# Editing a nanobody against GrdX

Our target is the GrdX protein from an unclassified Aminobacterium.

Target sequence: MRILSNNPRVISAFSQAESIKGSASLVLEFARKYIHVGFVLFAHPLAGNARLCRNPYRSVVLDGPQNEVCARSVLWIDDAIERLSRGQFDSDIAKQDDYSFIDYDLLLSTIRLNIT

Starting nanobody, numbered sequentially along the chain: QVQLQESGGGLVQAGGSLRLSCAASGRTDSINVTGWFRKAPGKEREFVAAIDYLVDTIYYADSVKGRFAFSRDNAKNTVYLQMNSLKPEDTAVYYCVALEVIYSEDSENEINLYWGQGTQVTVSS

Predicted starting complex, target first:
Amino acid sequence: MRILSNNPRVISAFSQAESIKGSASLVLEFARKYIHVGFVLFAHPLAGNARLCRNPYRSVVLDGPQNEVCARSVLWIDDAIERLSRGQFDSDIAKQDDYSFIDYDLLLSTIRLNIT
Amino acid sequence: QVQLQESGGGLVQAGGSLRLSCAASGRTDSINVTGWFRKAPGKEREFVAAIDYLVDTIYYADSVKGRFAFSRDNAKNTVYLQMNSLKPEDTAVYYCVALEVIYSEDSENEINLYWGQGTQVTVSS
Repeated sequence: MRILSNNPRVISAFSQAESIKGSASLVLEFARKYIHVGFVLFAHPLAGNARLCRNPYRSVVLDGPQNEVCARSVLWIDDAIERLSRGQFDSDIAKQDDYSFIDYDLLLSTIRLNIT
Repeated sequence: QVQLQESGGGLVQAGGSLRLSCAASGRTDSINVTGWFRKAPGKEREFVAAIDYLVDTIYYADSVKGRFAFSRDNAKNTVYLQMNSLKPEDTAVYYCVALEVIYSEDSENEINLYWGQGTQVTVSS
């Protein structure tokens, strides 16, 4: 299991998480590159809430390569990247802690739903 | 930049062995993943094997487990694919791939994907 994140709360909670310095869109571009070398998404990166496109924090969970490039993961990551490109992230400093927690909580839900 | 050079392909009879090499040059200290894909006529590109250096884990496709062995020589910046018990269905062009991640304190991080030119492996019956 590989975690990609720009969220300090996630990086503090998961020692194996890859910390990405950049936007939520950059986190998705990292995930896209890993998918093209065979990694597989646990879930759609925007699963849980369509309004998450404004959240400046993003965490993605990948499984290691086992077969050909996963077509579902390519479709999901490309869809997610396109959806994030349509809007602007909310830069309000007063909301950053809440956004950080929302992303973290959704990551935990993704892990629970996809791990035995 | 990273350059990848494959070698070791060729013609071999079924049941035989080959060892593929992939030498990396240029900016090699920032590579997180190195691996092998293959492309056969009429089929989509297929994952074969890879190492994830960040978690020190080697992955194999189900079709090659127990027959192929991935190894590396860090002093030469080279990875190897030892292919044993070769079958006609292993016939393909084998590509080396590398995923470079550049971490920076002063700017956004970067991720780059590099492919080699490929080496032909042909397994005759």

Every structure and outcome here is a computed prediction, and none has been tested by experiment.

## Glutamine in place of Asn109

We begin in the nanobody's CDR3 with glutamine in place of Asn109, and predicted affinity falls sharply. The asparagine hydrogen-bonds to the backbone of target Lys21 and rests against target Phe30. Glutamine yields no reliable bound structure, so one extra methylene may be too much here. The starting design remains our reference.

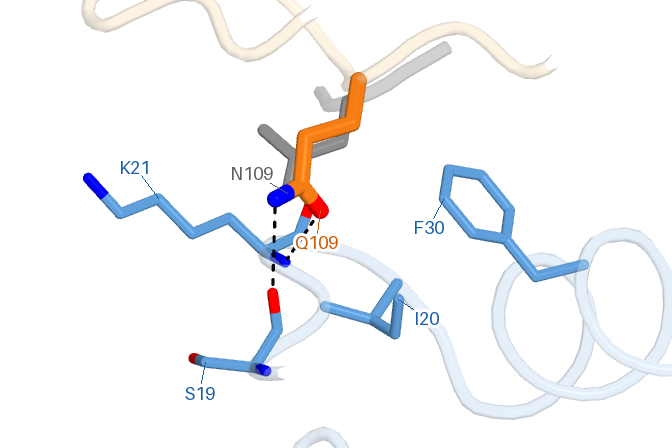
Glutamine in place of Asn109 near Lys21 and Phe30, with the old side chain gray, the new one orange and target residues blue. In every panel, a dashed line is a polar contact in that particular model; the description keeps to bonds found in a majority of the models.

## Aspartate in place of Asn109

Aspartate at the same position is predicted to boost binding. It keeps the asparagine's shape and contacts, while nanobody Ser104 gains a backbone hydrogen bond to target Lys21. Perhaps the negative charge suits the nearby lysine, although no salt bridge appears. This variant becomes the reference.

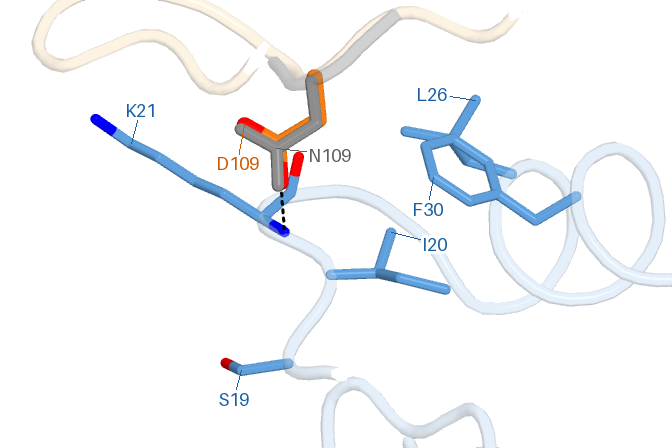
Aspartate in place of Asn109, with target Ile20, Lys21 and Phe30.

## Lysine in place of Glu110

Next door, lysine in place of Glu110 leaves predicted affinity about level. Both side chains only graze target Phe30, which probably explains why reversing the charge matters so little. We keep the glutamate.

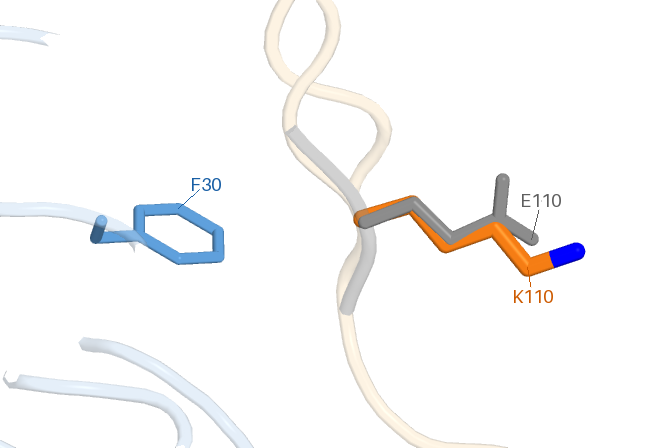
Lysine in place of Glu110, with target Phe30.

## Glutamate in place of Asn32

Over in CDR1, glutamate in place of Asn32 is predicted to diminish binding severely. In the reference, the asparagine hydrogen-bonds to target Glu18 and Tyr34. The variant has no dependable pose, plausibly because we have traded a hydrogen-bond donor for a negative charge beside a target acid. Asn32 stays.

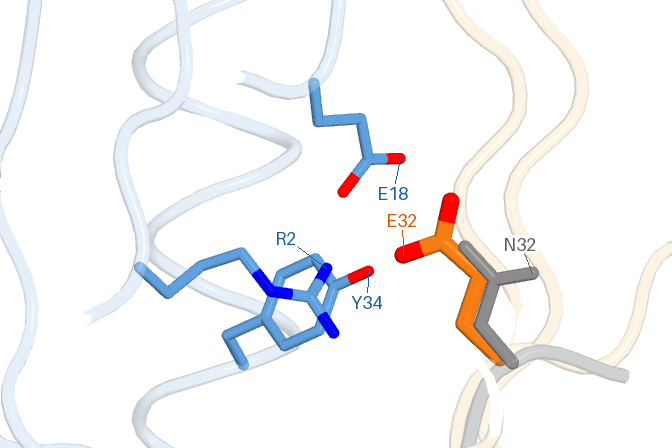
Glutamate in place of Asn32, laid onto the earlier pose, with target Glu18 and Tyr34.

## Proline in place of Glu110

Back in CDR3, we put proline in place of Glu110, and predicted affinity falls steeply. Losing a faint touch on target Phe30 hardly explains why no convincing complex forms. Since lysine is tolerated, the likelier cause is proline's constraint on the loop backbone. We discard the edit.

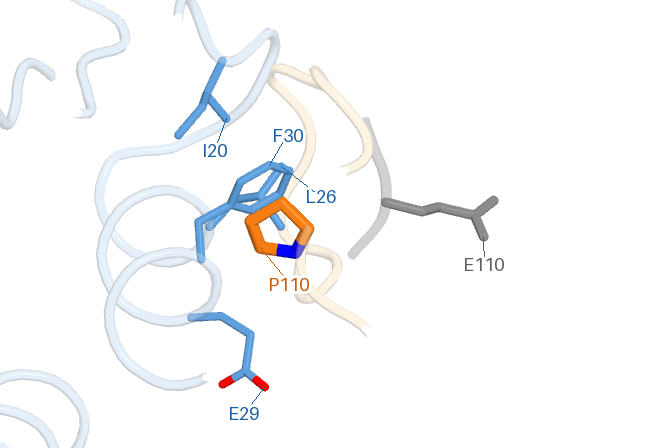
Proline in place of Glu110, laid onto the earlier pose, with target Leu26, Glu29 and Phe30.

## Serine in place of Asp52

Now to CDR2, where serine in place of Asp52 brings a large fall in predicted affinity. The aspartate forms a salt bridge with target Arg2 and lies against target Phe39. Short, neutral serine cannot supply that charge pair, which may be why the variant finds no secure pose. The reference holds.

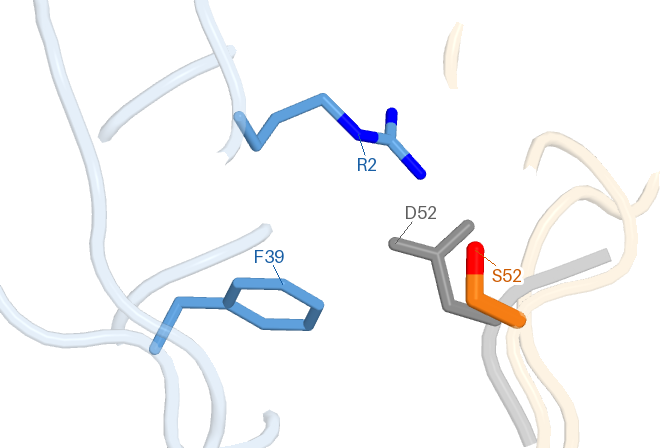
Serine in place of Asp52, laid onto the earlier pose, with target Arg2 and Phe39.

## Leucine in place of Tyr59

Leucine in place of Tyr59, also in CDR2, is predicted to diminish binding greatly. The tyrosine lies against the target loop at Gly64 and Pro65, and with leucine the placement becomes uncertain. Aromatic rings pair well with proline, so a flat face may matter more than hydrophobicity alone. We retain tyrosine.

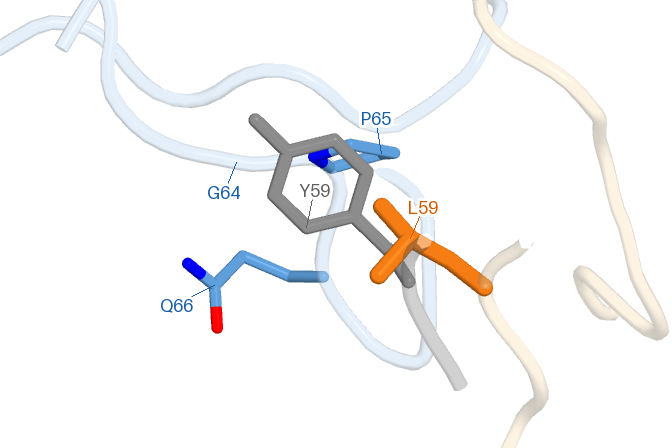
Leucine in place of Tyr59, with target Gly64, Pro65 and Gln66.

## Arginine in place of Tyr103

With arginine in place of Tyr103 in CDR3, predicted affinity rises. Tyrosine offers target Glu18 a hydrogen bond. Arginine forms a salt bridge with it and also hydrogen-bonds to the backbone of target Ser19. Its long reach and positive tip seem well matched to this strand, and we take the variant as our reference.

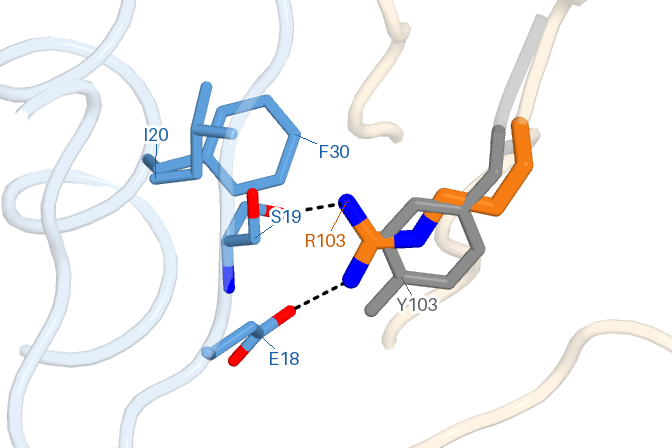
Arginine in place of Tyr103, with target Glu18 and Ser19.

## Isoleucine in place of Asp109

Isoleucine in place of Asp109, again in CDR3, sends predicted affinity far down. Where aspartate hydrogen-bonds to the backbone of target Lys21, isoleucine gives no trustworthy pose. Taken with glutamine, this suggests the position needs a side chain that is both short and polar. Asp109 remains.

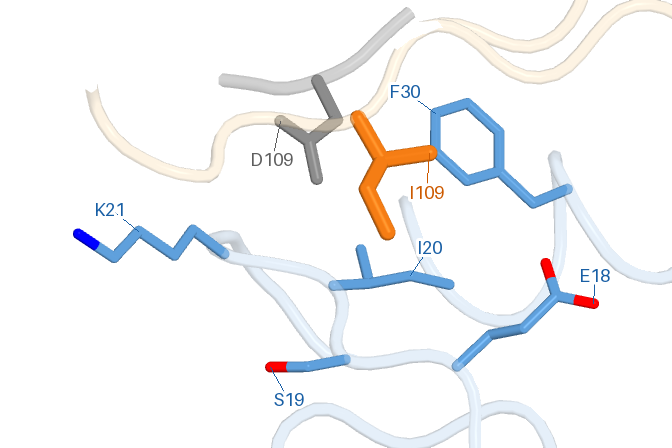
Isoleucine in place of Asp109, with target Ile20, Lys21 and Phe30.

## Glutamate in place of Leu54

In CDR2, glutamate in place of Leu54 makes little difference to predicted binding. Like leucine, it leans on target Arg2, and nanobody Asp52 adds some packing there too. You might expect a new salt bridge, but none forms. We stay with the reference.

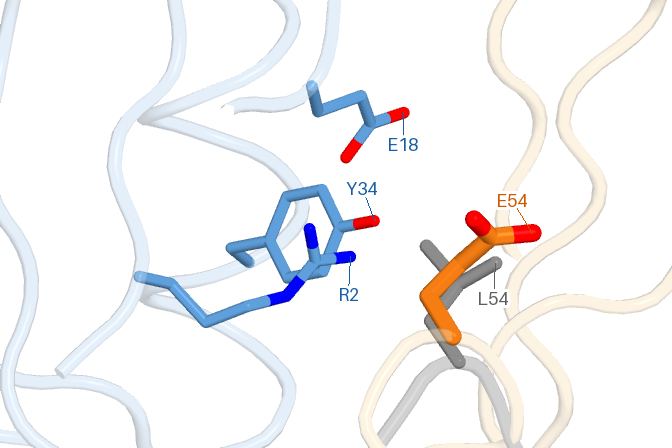
Glutamate in place of Leu54, with target Arg2, Glu18 and Tyr34.

## Leucine in place of Glu108

Predicted affinity falls heavily with leucine in place of Glu108 in CDR3. The glutamate sits against target Gly22 and Leu26 and hydrogen-bonds to the backbone of target Ser23. Leucine loses that bond and merely brushes the target's Lys21, Gly22 and Leu26. The polar tip apparently anchors this stretch, so we keep it.

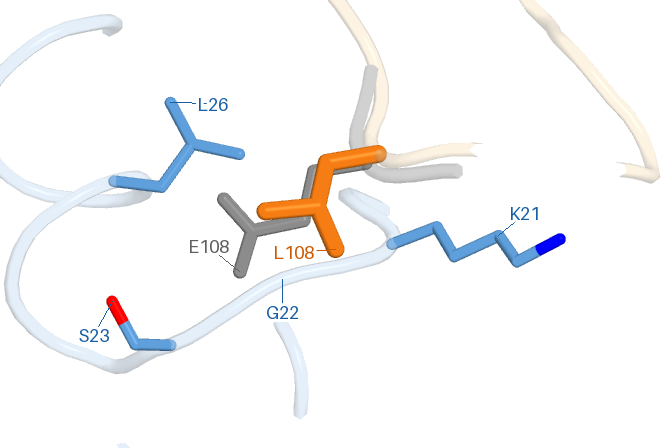
Leucine in place of Glu108, with target Gly22, Ser23 and Leu26.

## Phenylalanine in place of Leu54

Returning to CDR2, phenylalanine in place of Leu54 is predicted to boost binding. Leucine contacts only target Arg2, whereas the ring also covers target Ala17 and Glu18, and nanobody Val55 now meets Arg2 as well. Broader coverage, which glutamate does not provide, is the likely benefit. This is our new reference.

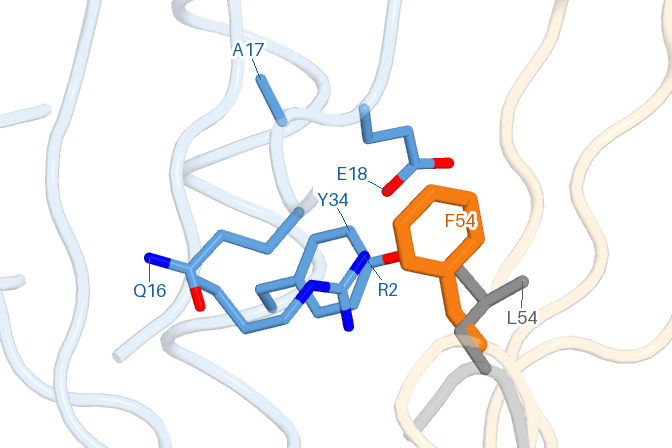
Phenylalanine in place of Leu54, with target Arg2, Ala17 and Glu18.

## Methionine in place of Asp52

Nearby, methionine in place of Asp52 is predicted to diminish binding drastically. It still touches target Arg2 and Phe39, but the salt bridge is gone. The nanobody's Asn32, Val33 and Phe37 also lose contacts with the target's Glu18, Tyr34 and Val69, respectively. As with serine, the missing charge is the likely culprit, and we keep aspartate.

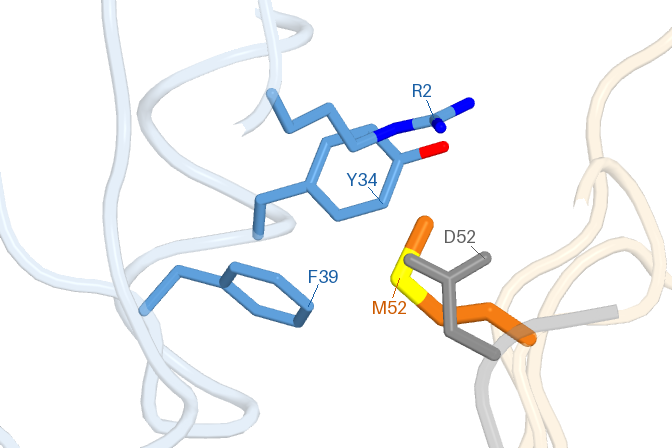
Methionine in place of Asp52, with target Arg2, Tyr34 and Phe39.

## Asparagine in place of Val101

When CDR3 carries asparagine in place of Val101, predicted affinity falls. Asparagine keeps valine's contact with target Phe30 and adds hydrogen bonds to target Glu18 and Tyr34. Nanobody Phe54 also reaches target Gln16, but nanobody Val33 and Val55 lose their packing on target Tyr34 and Arg2. The new bonds may not repay that loss, or the cost of burying a polar group. Valine stays.

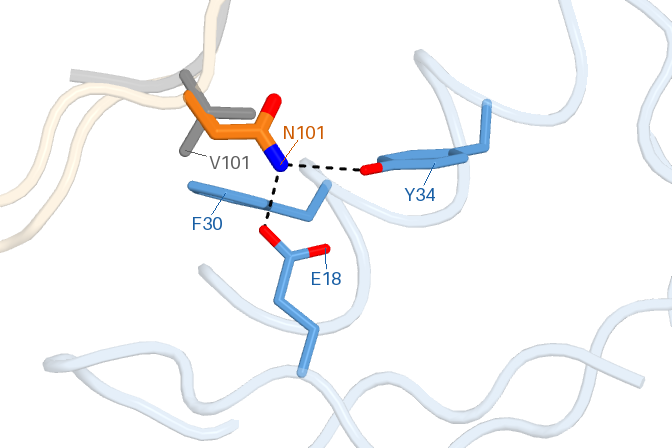
Asparagine in place of Val101, with target Glu18, Phe30 and Tyr34.

## Aspartate in place of Ile111

Further along CDR3, aspartate in place of Ile111 produces a steep fall in predicted affinity. Isoleucine nestles among Phe30, Lys33 and Tyr34 on the target's helix. Aspartate gives no credible complex, presumably because this largely nonpolar patch is a poor home for a charge. We set the variant aside.

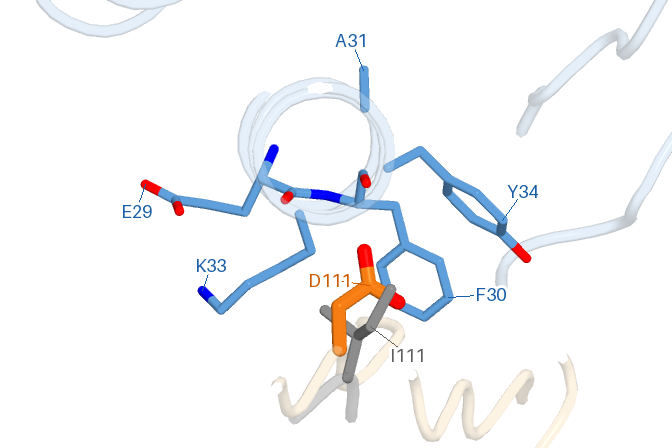
Aspartate in place of Ile111, laid onto the earlier pose, with target Phe30, Lys33 and Tyr34.

## Methionine in place of Leu113

Methionine in place of Leu113, near the end of CDR3, leaves predicted binding essentially unchanged. It preserves leucine's contact with target Lys33 and extends to target His36. Either hydrophobic side chain seems adequate, and the reference keeps leucine.

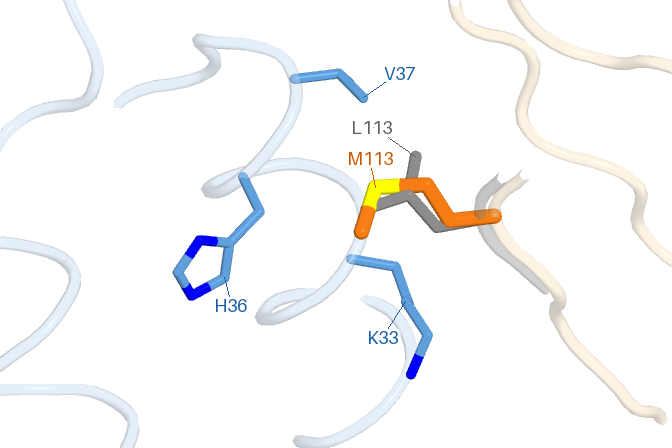
Methionine in place of Leu113, with target Lys33, His36 and Val37.

## Tyrosine in place of Ile111

Tyrosine in place of Ile111 in CDR3 is predicted to diminish binding by a wide margin. It retains target Phe30 and Tyr34 and hydrogen-bonds to target Glu18, but gives up target Lys33. The nanobody's Asn32, Val55 and Asp62 lose contacts with the target's Glu18, Arg2 and Asn67, respectively. The ring is probably too bulky and shifts the interface, so isoleucine stays.

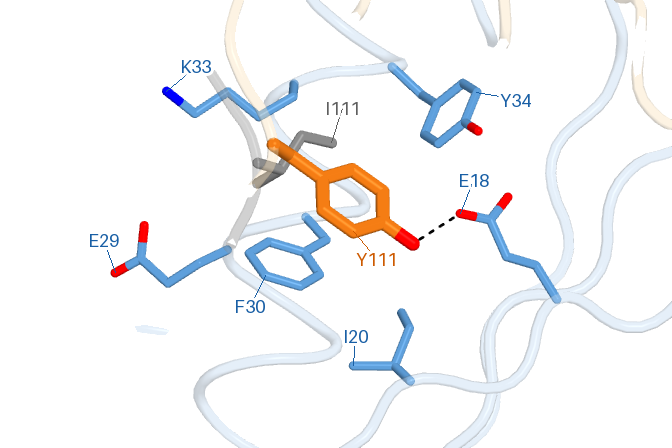
Tyrosine in place of Ile111, with target Glu18, Phe30, Lys33 and Tyr34.

## The resulting design

Our best design carries aspartate in place of Asn109, arginine in place of Tyr103 and phenylalanine in place of Leu54. Its interface is modelled with confidence, and its predicted affinity is far above that of the starting nanobody.

Final sequence: QVQLQESGGGLVQAGGSLRLSCAASGRTDSINVTGWFRKAPGKEREFVAAIDYFVDTIYYADSVKGRFAFSRDNAKNTVYLQMNSLKPEDTAVYYCVALEVIRSEDSEDEINLYWGQGTQVTVSS

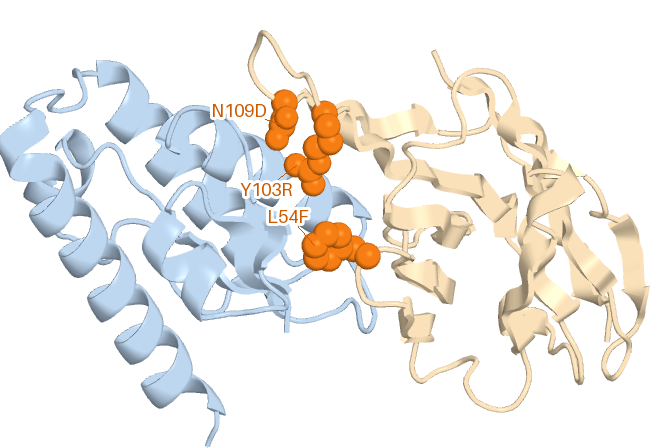
The whole final complex, with the target pale blue, the nanobody pale orange and side chains that differ from the start as orange spheres.

## What GrdX wants from a binder

So what do the predictions favor? They favor opposite charges facing the target's strands: binder Asp52 for target Arg2, and binder Arg103 for target Glu18, with neutral Asn32 on the binder also hydrogen-bonding to that glutamate. The target's backbone at Lys21 and Ser23 suits polar partners, namely a short aspartate at binder position 109 and a glutamate at 108.

Against the target helix bearing Phe30, Lys33 and Tyr34, the preference is for modest aliphatic side chains, binder Val101 and Ile111. Aromatic rings are favored at binder position 54, over target Arg2, Ala17 and Glu18, and at 59, against target Gly64 and Pro65. The binder's framework residues Phe37 and Phe47 also contact the target, though we have not varied them.

There is some freedom in the binder, for lysine at 110 or methionine at 113. The predictions argue against removing the charge at 52, an acid at 32, leucine at 59 or 108, a longer or hydrophobic side chain at 109, proline at 110, and charge or bulk at 111. And as positions 101 and 111 show, a new hydrogen bond can come with weaker predicted binding when contacts elsewhere are lost.